Researcher: A leucine at the very end of the target's chain sits in this site. The target is a bacterial 2-oxo-4-hydroxy-4-carboxy-5-ureidoimidazoline decarboxylase: MTIETLNGLDSSEAAAQFNLCCGATNWIKIMNQSRPFQNKKELFQKAESIWLSLSSEDWLEAFTHHPKIGNINSLRKKFQNTKSISKNEQSGVNNATESTLKNLAESNQLYEDKFGFIFIVCATGKSSDEMLALIKMRLNNNAKIEMQNAAKEQNKITQLRLKTLLL

The starting minibinder is: QEYPSMTEEEREEALDLLDEMEEIVDEAEENGFTEELRRRFVDKAERHRRLVARHPDYEFADVGFDFKTRFLEAEEQ

The two are predicted to dock like this:
Amino acid sequence: MTIETLNGLDSSEAAAQFNLCCGATNWIKIMNQSRPFQNKKELFQKAESIWLSLSSEDWLEAFTHHPKIGNINSLRKKFQNTKSISKNEQSGVNNATESTLKNLAESNQLYEDKFGFIFIVCATGKSSDEMLALIKMRLNNNAKIEMQNAAKEQNKITQLRLKTLLL
Amino acid sequence: QEYPSMTEEEREEALDLLDEMEEIVDEAEENGFTEELRRRFVDKAERHRRLVARHPDYEFADVGFDFKTRFLEAEEQ
Repeated sequence: MTIETLNGLDSSEAAAQFNLCCGATNWIKIMNQSRPFQNKKELFQKAESIWLSLSSEDWLEAFTHHPKIGNINSLRKKFQNTKSISKNEQSGVNNATESTLKNLAESNQLYEDKFGFIFIVCATGKSSDEMLALIKMRLNNNAKIEMQNAAKEQNKITQLRLKTLLL
Repeated sequence: QEYPSMTEEEREEALDLLDEMEEIVDEAEENGFTEELRRRFVDKAERHRRLVARHPDYEFADVGFDFKTRFLEAEEQ
């Protein structure tokens, strides 16, 4: 949608669109109150500044709204869509070994046990091996530092999702 | 606020839109970006976005964000 379309949505519809980008209730509210945006640059700048000004409780709320990443074949199988699994099943995991996927699952569980929230990373452009290296390094951080790291990664995700909203 | 769960018809529509988005992004990555592919993709992506916004099942939205992100990357090349 355009900036003009986003500015013109009623309050409940705009809140639904912002919720797709970030699940923090206070972020959604303040973004909605910040309409109208003059341009894309202002939208992205406000999205970041509002997010970074929130409390750790607001950040944790957004982190709970990250489901584990699925793929279209998992959705088709779950809902028995008979349009056949016609796409390459390996496209979502092409560069990952079974050993790397097992280590990621173990590291994600250790991370959540230590910090009380799931591992947040903007995965765009990262291999499974790179993600494994990142989570192993971040496992060693103290909890306050790691909360800040997770919030910064959530901001990258929110920025990307806003970009996709404007398609 | 709480939104109703997707009906079976809505889930089928969401999956069909995801299939179409995947086909278009695969073509753009393989054969290059065109304005025709962009128009088709934006139509499907907008319909999918409107559907999942009424039903905040993040599983459907997350798969859709993957295809939209890949399309944006293909457009930049």

Modeller: That is target Leu167, which meets the binder's second and third helices. All structures and interface effects here are computed, not measured.

Researcher: What does binder Glu22→Ala do, in the first helix?

Modeller: It ranks far worse. Glu22 pairs with target Arg76 and rests against Lys87, while alanine holds neither. The binder shifts, and its Glu59 loses a salt bridge to target Lys78.

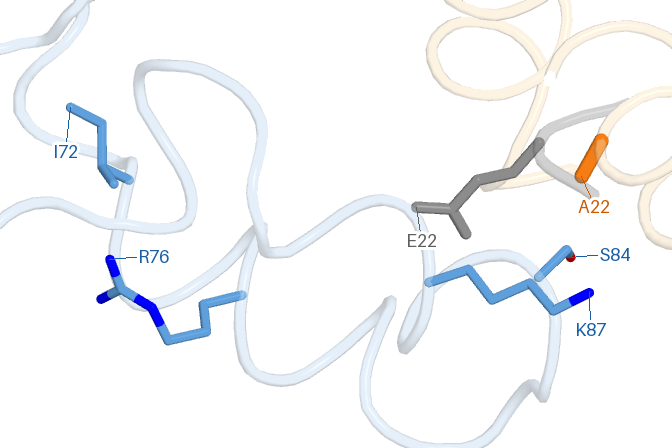
Glu22→Ala near target Arg76 and Lys87, with the old side chain gray, the new orange and target residues blue. These views use one predicted model apiece and draw its polar contacts as dashes; the text goes by what most predictions agree on, which may be fewer bonds.

Researcher: And Glu23→Leu, Ala61→Leu, Lys68→His and Glu76→Lys together?

Modeller: A predicted loss. Binder position 76 trades a salt bridge with target Lys163 for like charges side by side, a plausible but unisolated cause. His68 keeps target Thr164 and Leu167, the new leucines contribute little contact, and the binder moves.

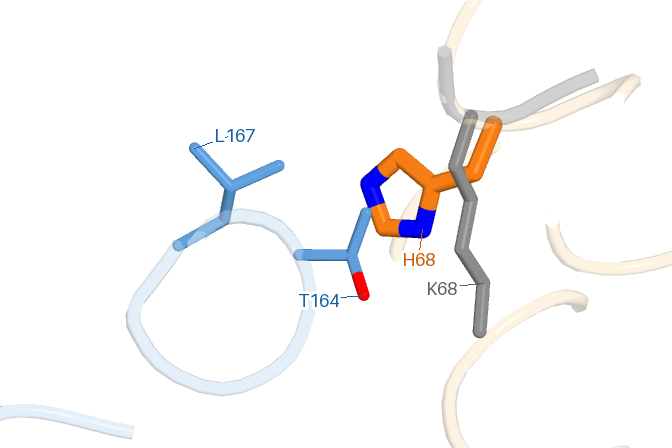
Lys68→His beside target Thr164 and Leu167.

Researcher: What about Leu18→Val, Phe41→Met, Phe60→Ile and Val63→Asp?

Modeller: This mutant ranks far worse, with no reliable placement on the target. Binder Phe60 and Val63 originally share target Leu75, within a greasy patch including Ile72 and Phe79. Burying aspartate there could be costly, though any of the swaps may contribute.

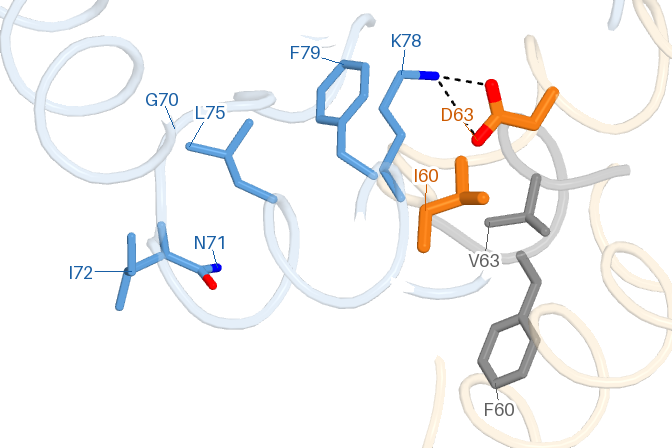
Val63→Asp and Phe60→Ile near target Ile72, Leu75 and Phe79.

Researcher: How does Glu59→Met fare, in the third helix?

Modeller: It is predicted to be tolerated, ranking about level, and is not kept. Methionine gives up the salt bridge to target Lys78 but lies against both that lysine and Leu75, so nonpolar contact may compensate.

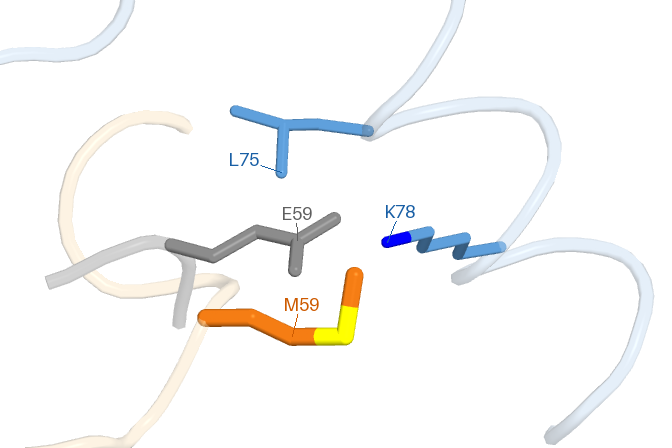
Glu59→Met beside target Leu75 and Lys78.

Researcher: And Arg49→Gln, Asp62→Asn, Leu72→Asp and Glu73→Asp?

Modeller: These are predicted to be severely damaging, leaving the binding arrangement uncertain. They remove the arginine that hydrogen-bonds to target Gln17, neutralize the partner of target Arg161, and put charge where a leucine meets target Leu167. Their effects cannot be separated.

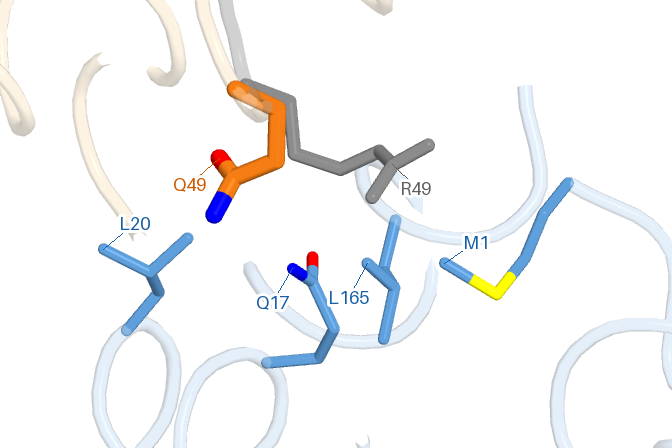
Arg49→Gln, laid onto the earlier design's pose, near target Gln17 and Leu165.

Researcher: What happens with Ala53→Asp, in the second helix?

Modeller: It is computed to be unfavorable. Alanine lightly brushes target Ala16, Gln17 and Leu20, while aspartate grazes only Gln17. The binder shifts and its Arg49 loses the hydrogen bond to Gln17. A charge probably fits poorly beside this largely nonpolar spot.

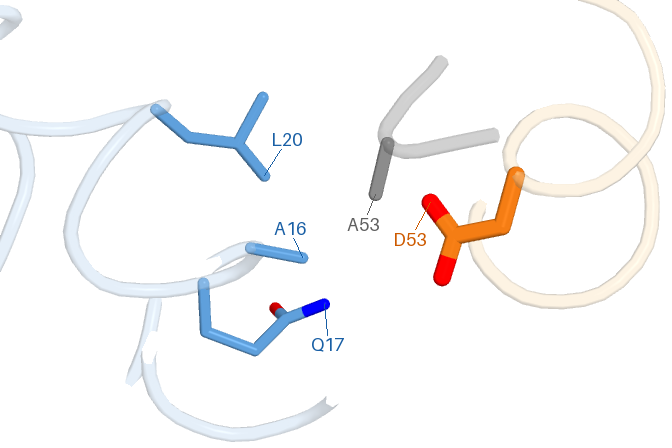
Ala53→Asp near target Ala16, Gln17 and Leu20.

Researcher: And Arg11→Val, Leu18→Ser, Asp19→Tyr and Ala61→Phe?

Modeller: A large predicted loss, with no dependable model of the complex. Binder Arg11 originally leans on target Phe79, and Asp19 pairs with target Arg76. Replacing both may loosen the first helix's hold, but neither swap is isolated.

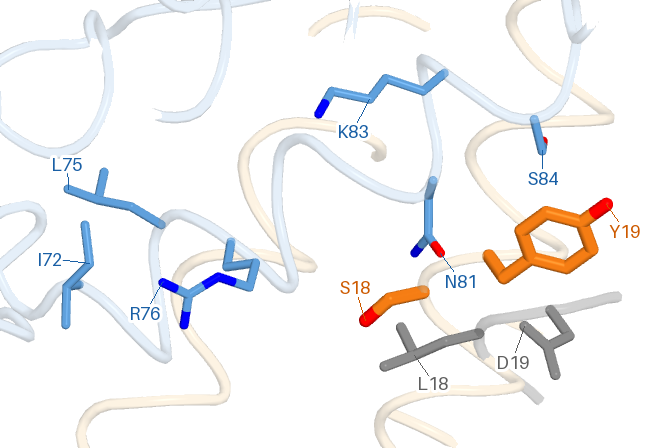
Asp19→Tyr and Leu18→Ser near target Ile72, Leu75 and Arg76.

Researcher: What does Phe65→Leu do?

Modeller: It is predicted to destabilize the complex greatly. The phenylalanine lies among target Leu20, Arg161 and Thr164. Leucine keeps the latter two but touches Leu160 instead of Leu20, suggesting that the ring's reach and shape matter beyond simple greasiness.

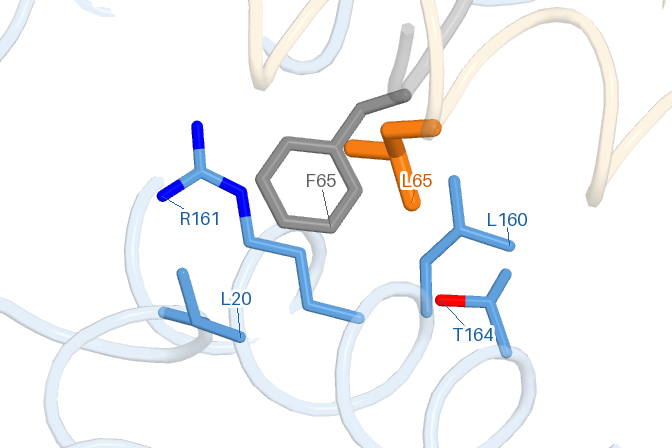
Phe65→Leu among target Leu20, Leu160, Arg161 and Thr164.

Researcher: And Arg49→Lys?

Modeller: That ranks far worse. Arginine hydrogen-bonds to target Gln17 and lies against Leu165, whereas lysine finds no lasting partner. The binder shifts, separating its Asp62 from target Arg161 and its Phe65 from target Leu20. Positive charge alone apparently cannot replace the broad guanidinium group.

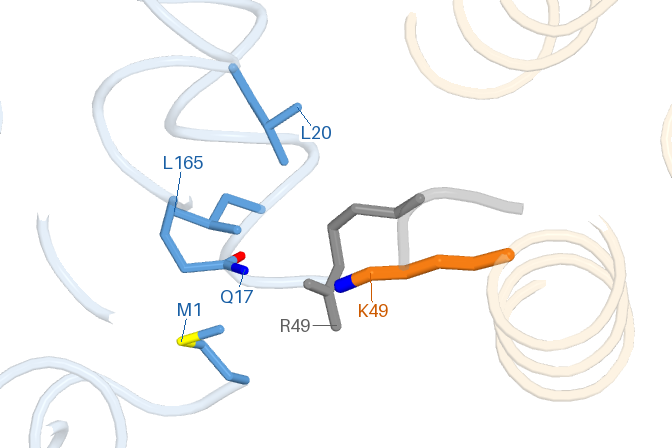
Arg49→Lys near target Gln17 and Leu165.

Researcher: How about Asp16→Arg, Glu22→Ala, Arg49→Thr and Thr69→Ala?

Modeller: The combination is computed to be unfavorable. Binder Thr49 touches target Leu20 instead of Gln17 and Leu165, Ala22 and Arg16 lack stable partners, and Ala69 retains target Thr124 and Leu160. The loss is smaller than with Glu22→Ala alone, so effects do not simply add as the binder repositions.

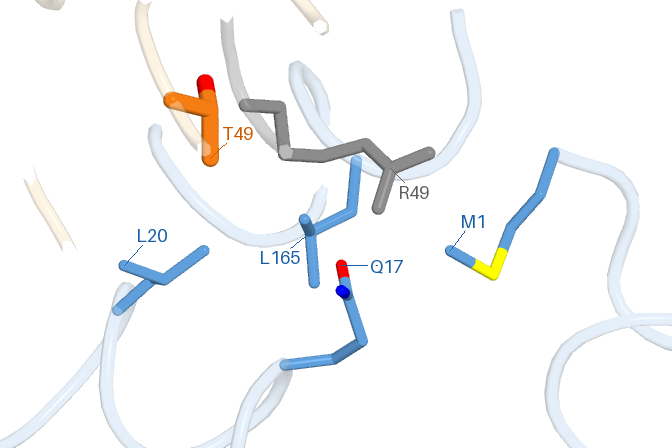
Arg49→Thr near target Gln17, Leu20 and Leu165.

Researcher: What about Tyr58→Lys?

Modeller: It ranks about the same and is not carried forward. Tyrosine hydrogen-bonds to target Asn19 and rests on His65, while lysine bonds to the backbone of His65. One polar contact seems to substitute for another.

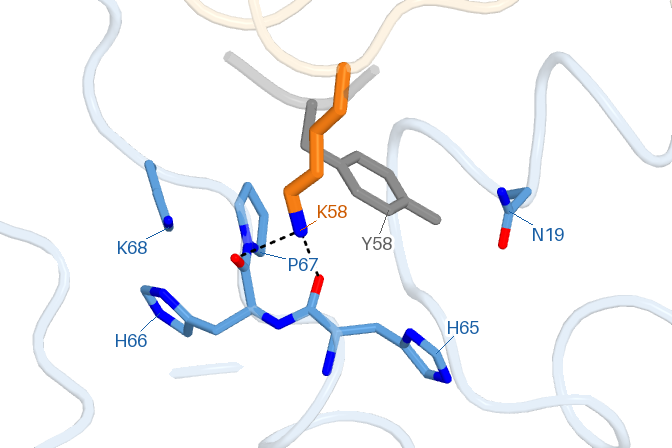
Tyr58→Lys near target Asn19 and His65.

Researcher: And Glu46→Asp, in the second helix?

Modeller: A predicted gain, making this the best design so far. Glutamate has no persistent partner, and the shorter aspartate only grazes target Met1. Binder Ala53 now settles against target Leu20, so the benefit may be indirect. The swap's own contacts do not explain it.

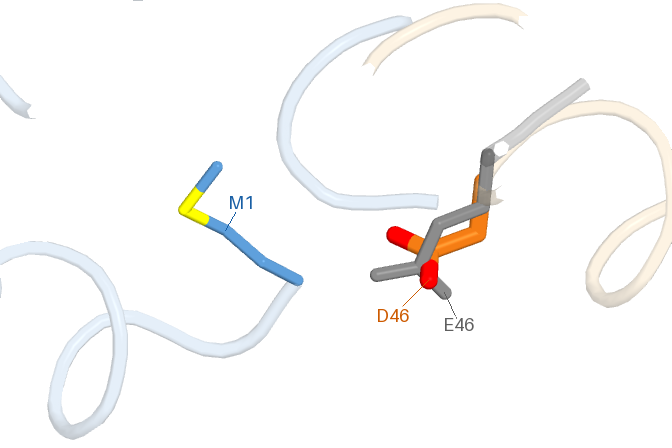
Glu46→Asp near target Met1.

Researcher: With Asp46 in place, what do Glu22→Ala, Tyr58→Pro, Phe67→Ile and Lys68→Met do?

Modeller: They are predicted to be advantageous, and all carry forward in the best design so far. Binder Met68 keeps target Thr164 and Leu167 without lysine's charge, and binder Phe71 joins it on Leu167 as the complex rearranges. Pro58 skims target His65 and Pro67, while Ile67 gives up target Phe79.

Better nonpolar coverage of Leu167 may help, but no swap earns individual credit. With Asp46 present, Glu22 bonds to target Gln80 rather than Arg76, which may make it easier to lose.

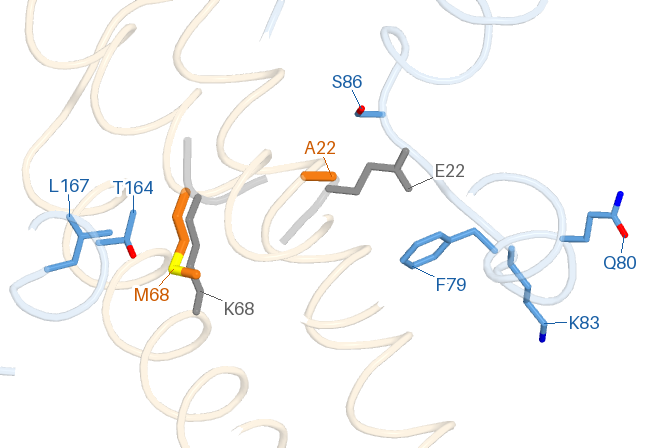
Lys68→Met and Glu22→Ala, with target Gln80, Thr164 and Leu167.

Researcher: From there, what about Phe41→Met, Glu59→Lys, Phe65→Trp and Arg70→Tyr?

Modeller: This mutant ranks far worse and cannot be placed with confidence. Binder Lys59 could repel target Lys78, tryptophan could crowd the space between target Leu20 and Arg161, and Met41 removes a ring from target Leu167. These remain guesses.

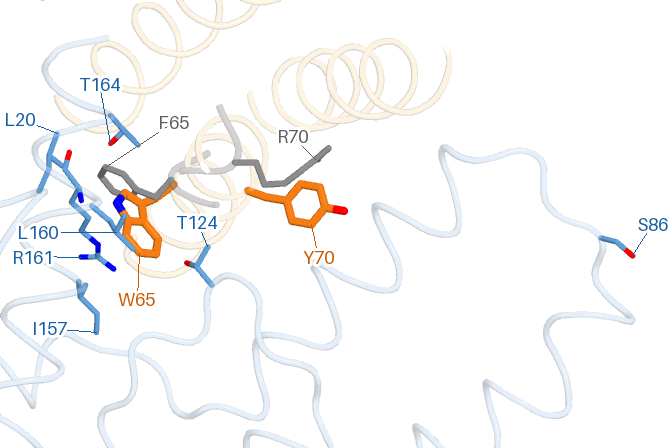
Phe65→Trp and Arg70→Tyr, with target Leu20, Thr124, Arg161 and Thr164.

Researcher: And Leu18→Gln, in the first helix?

Modeller: It is computed to be neutral and is not kept. Glutamine loses leucine's contact with target Phe79, but the binder shifts, pairing its Glu59 with target Lys77 and its Asp66 with target Lys78. Those salt bridges may offset the loss.

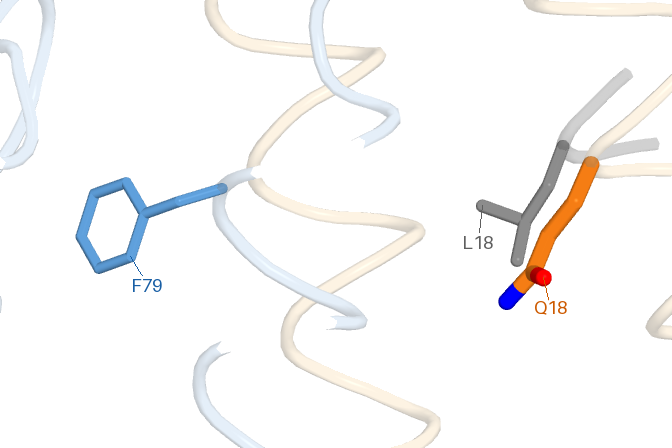
Leu18→Gln beside target Phe79.

Researcher: What does Asp26→Arg do?

Modeller: It ranks worse. Neither side chain consistently touches the target, so direct contacts offer no explanation. The binder moves, however, and its Ala53 leaves target Ala16 and Leu20.

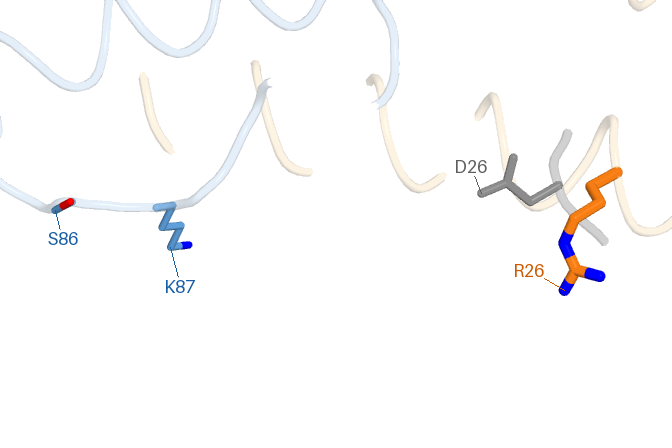
Asp26→Arg near target Ser86 and Lys87.

Researcher: Which design is best overall?

Modeller: The one combining Glu46→Asp with Glu22→Ala, Tyr58→Pro, Phe67→Ile and Lys68→Met. It ranks far better than the start, with a confidently predicted interface: QEYPSMTEEEREEALDLLDEMAEIVDEAEENGFTEELRRRFVDKADRHRRLVARHPDPEFADVGFDIMTRFLEAEEQ

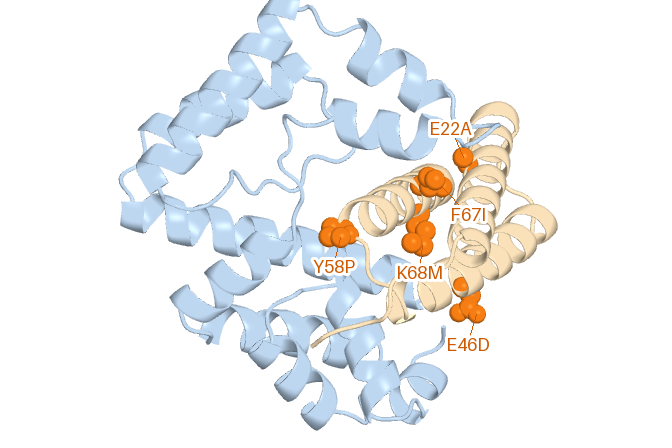
The final complex, with the target pale blue, the binder pale orange and side chains differing from the start as orange spheres.

Researcher: What does this target want from a binder?

Modeller: The predictions favor a largely nonpolar interface, carried mainly by the third helix. Binder Phe41, Val42, Met68, Phe71 and Leu72 surround target Leu167, and Val63 meets target Leu75 and Phe79. Binder Phe65 and the small Ala53 cover target Leu20.

Among polar contacts, the predictions favor binder Arg49 against target Gln17 and Leu165, bonding to the Thr164 backbone. Binder Asp62 pairs with target Arg161, though its value is never isolated. Asp46 is favored for less clear reasons, and positions 58 and 59 accept some variety.

The predictions argue against leucine at binder position 65, lysine at 49, aspartate at 53 and arginine at 26. More tentatively, they disfavor acids in the greasy patches and positive charges facing the target's lysines.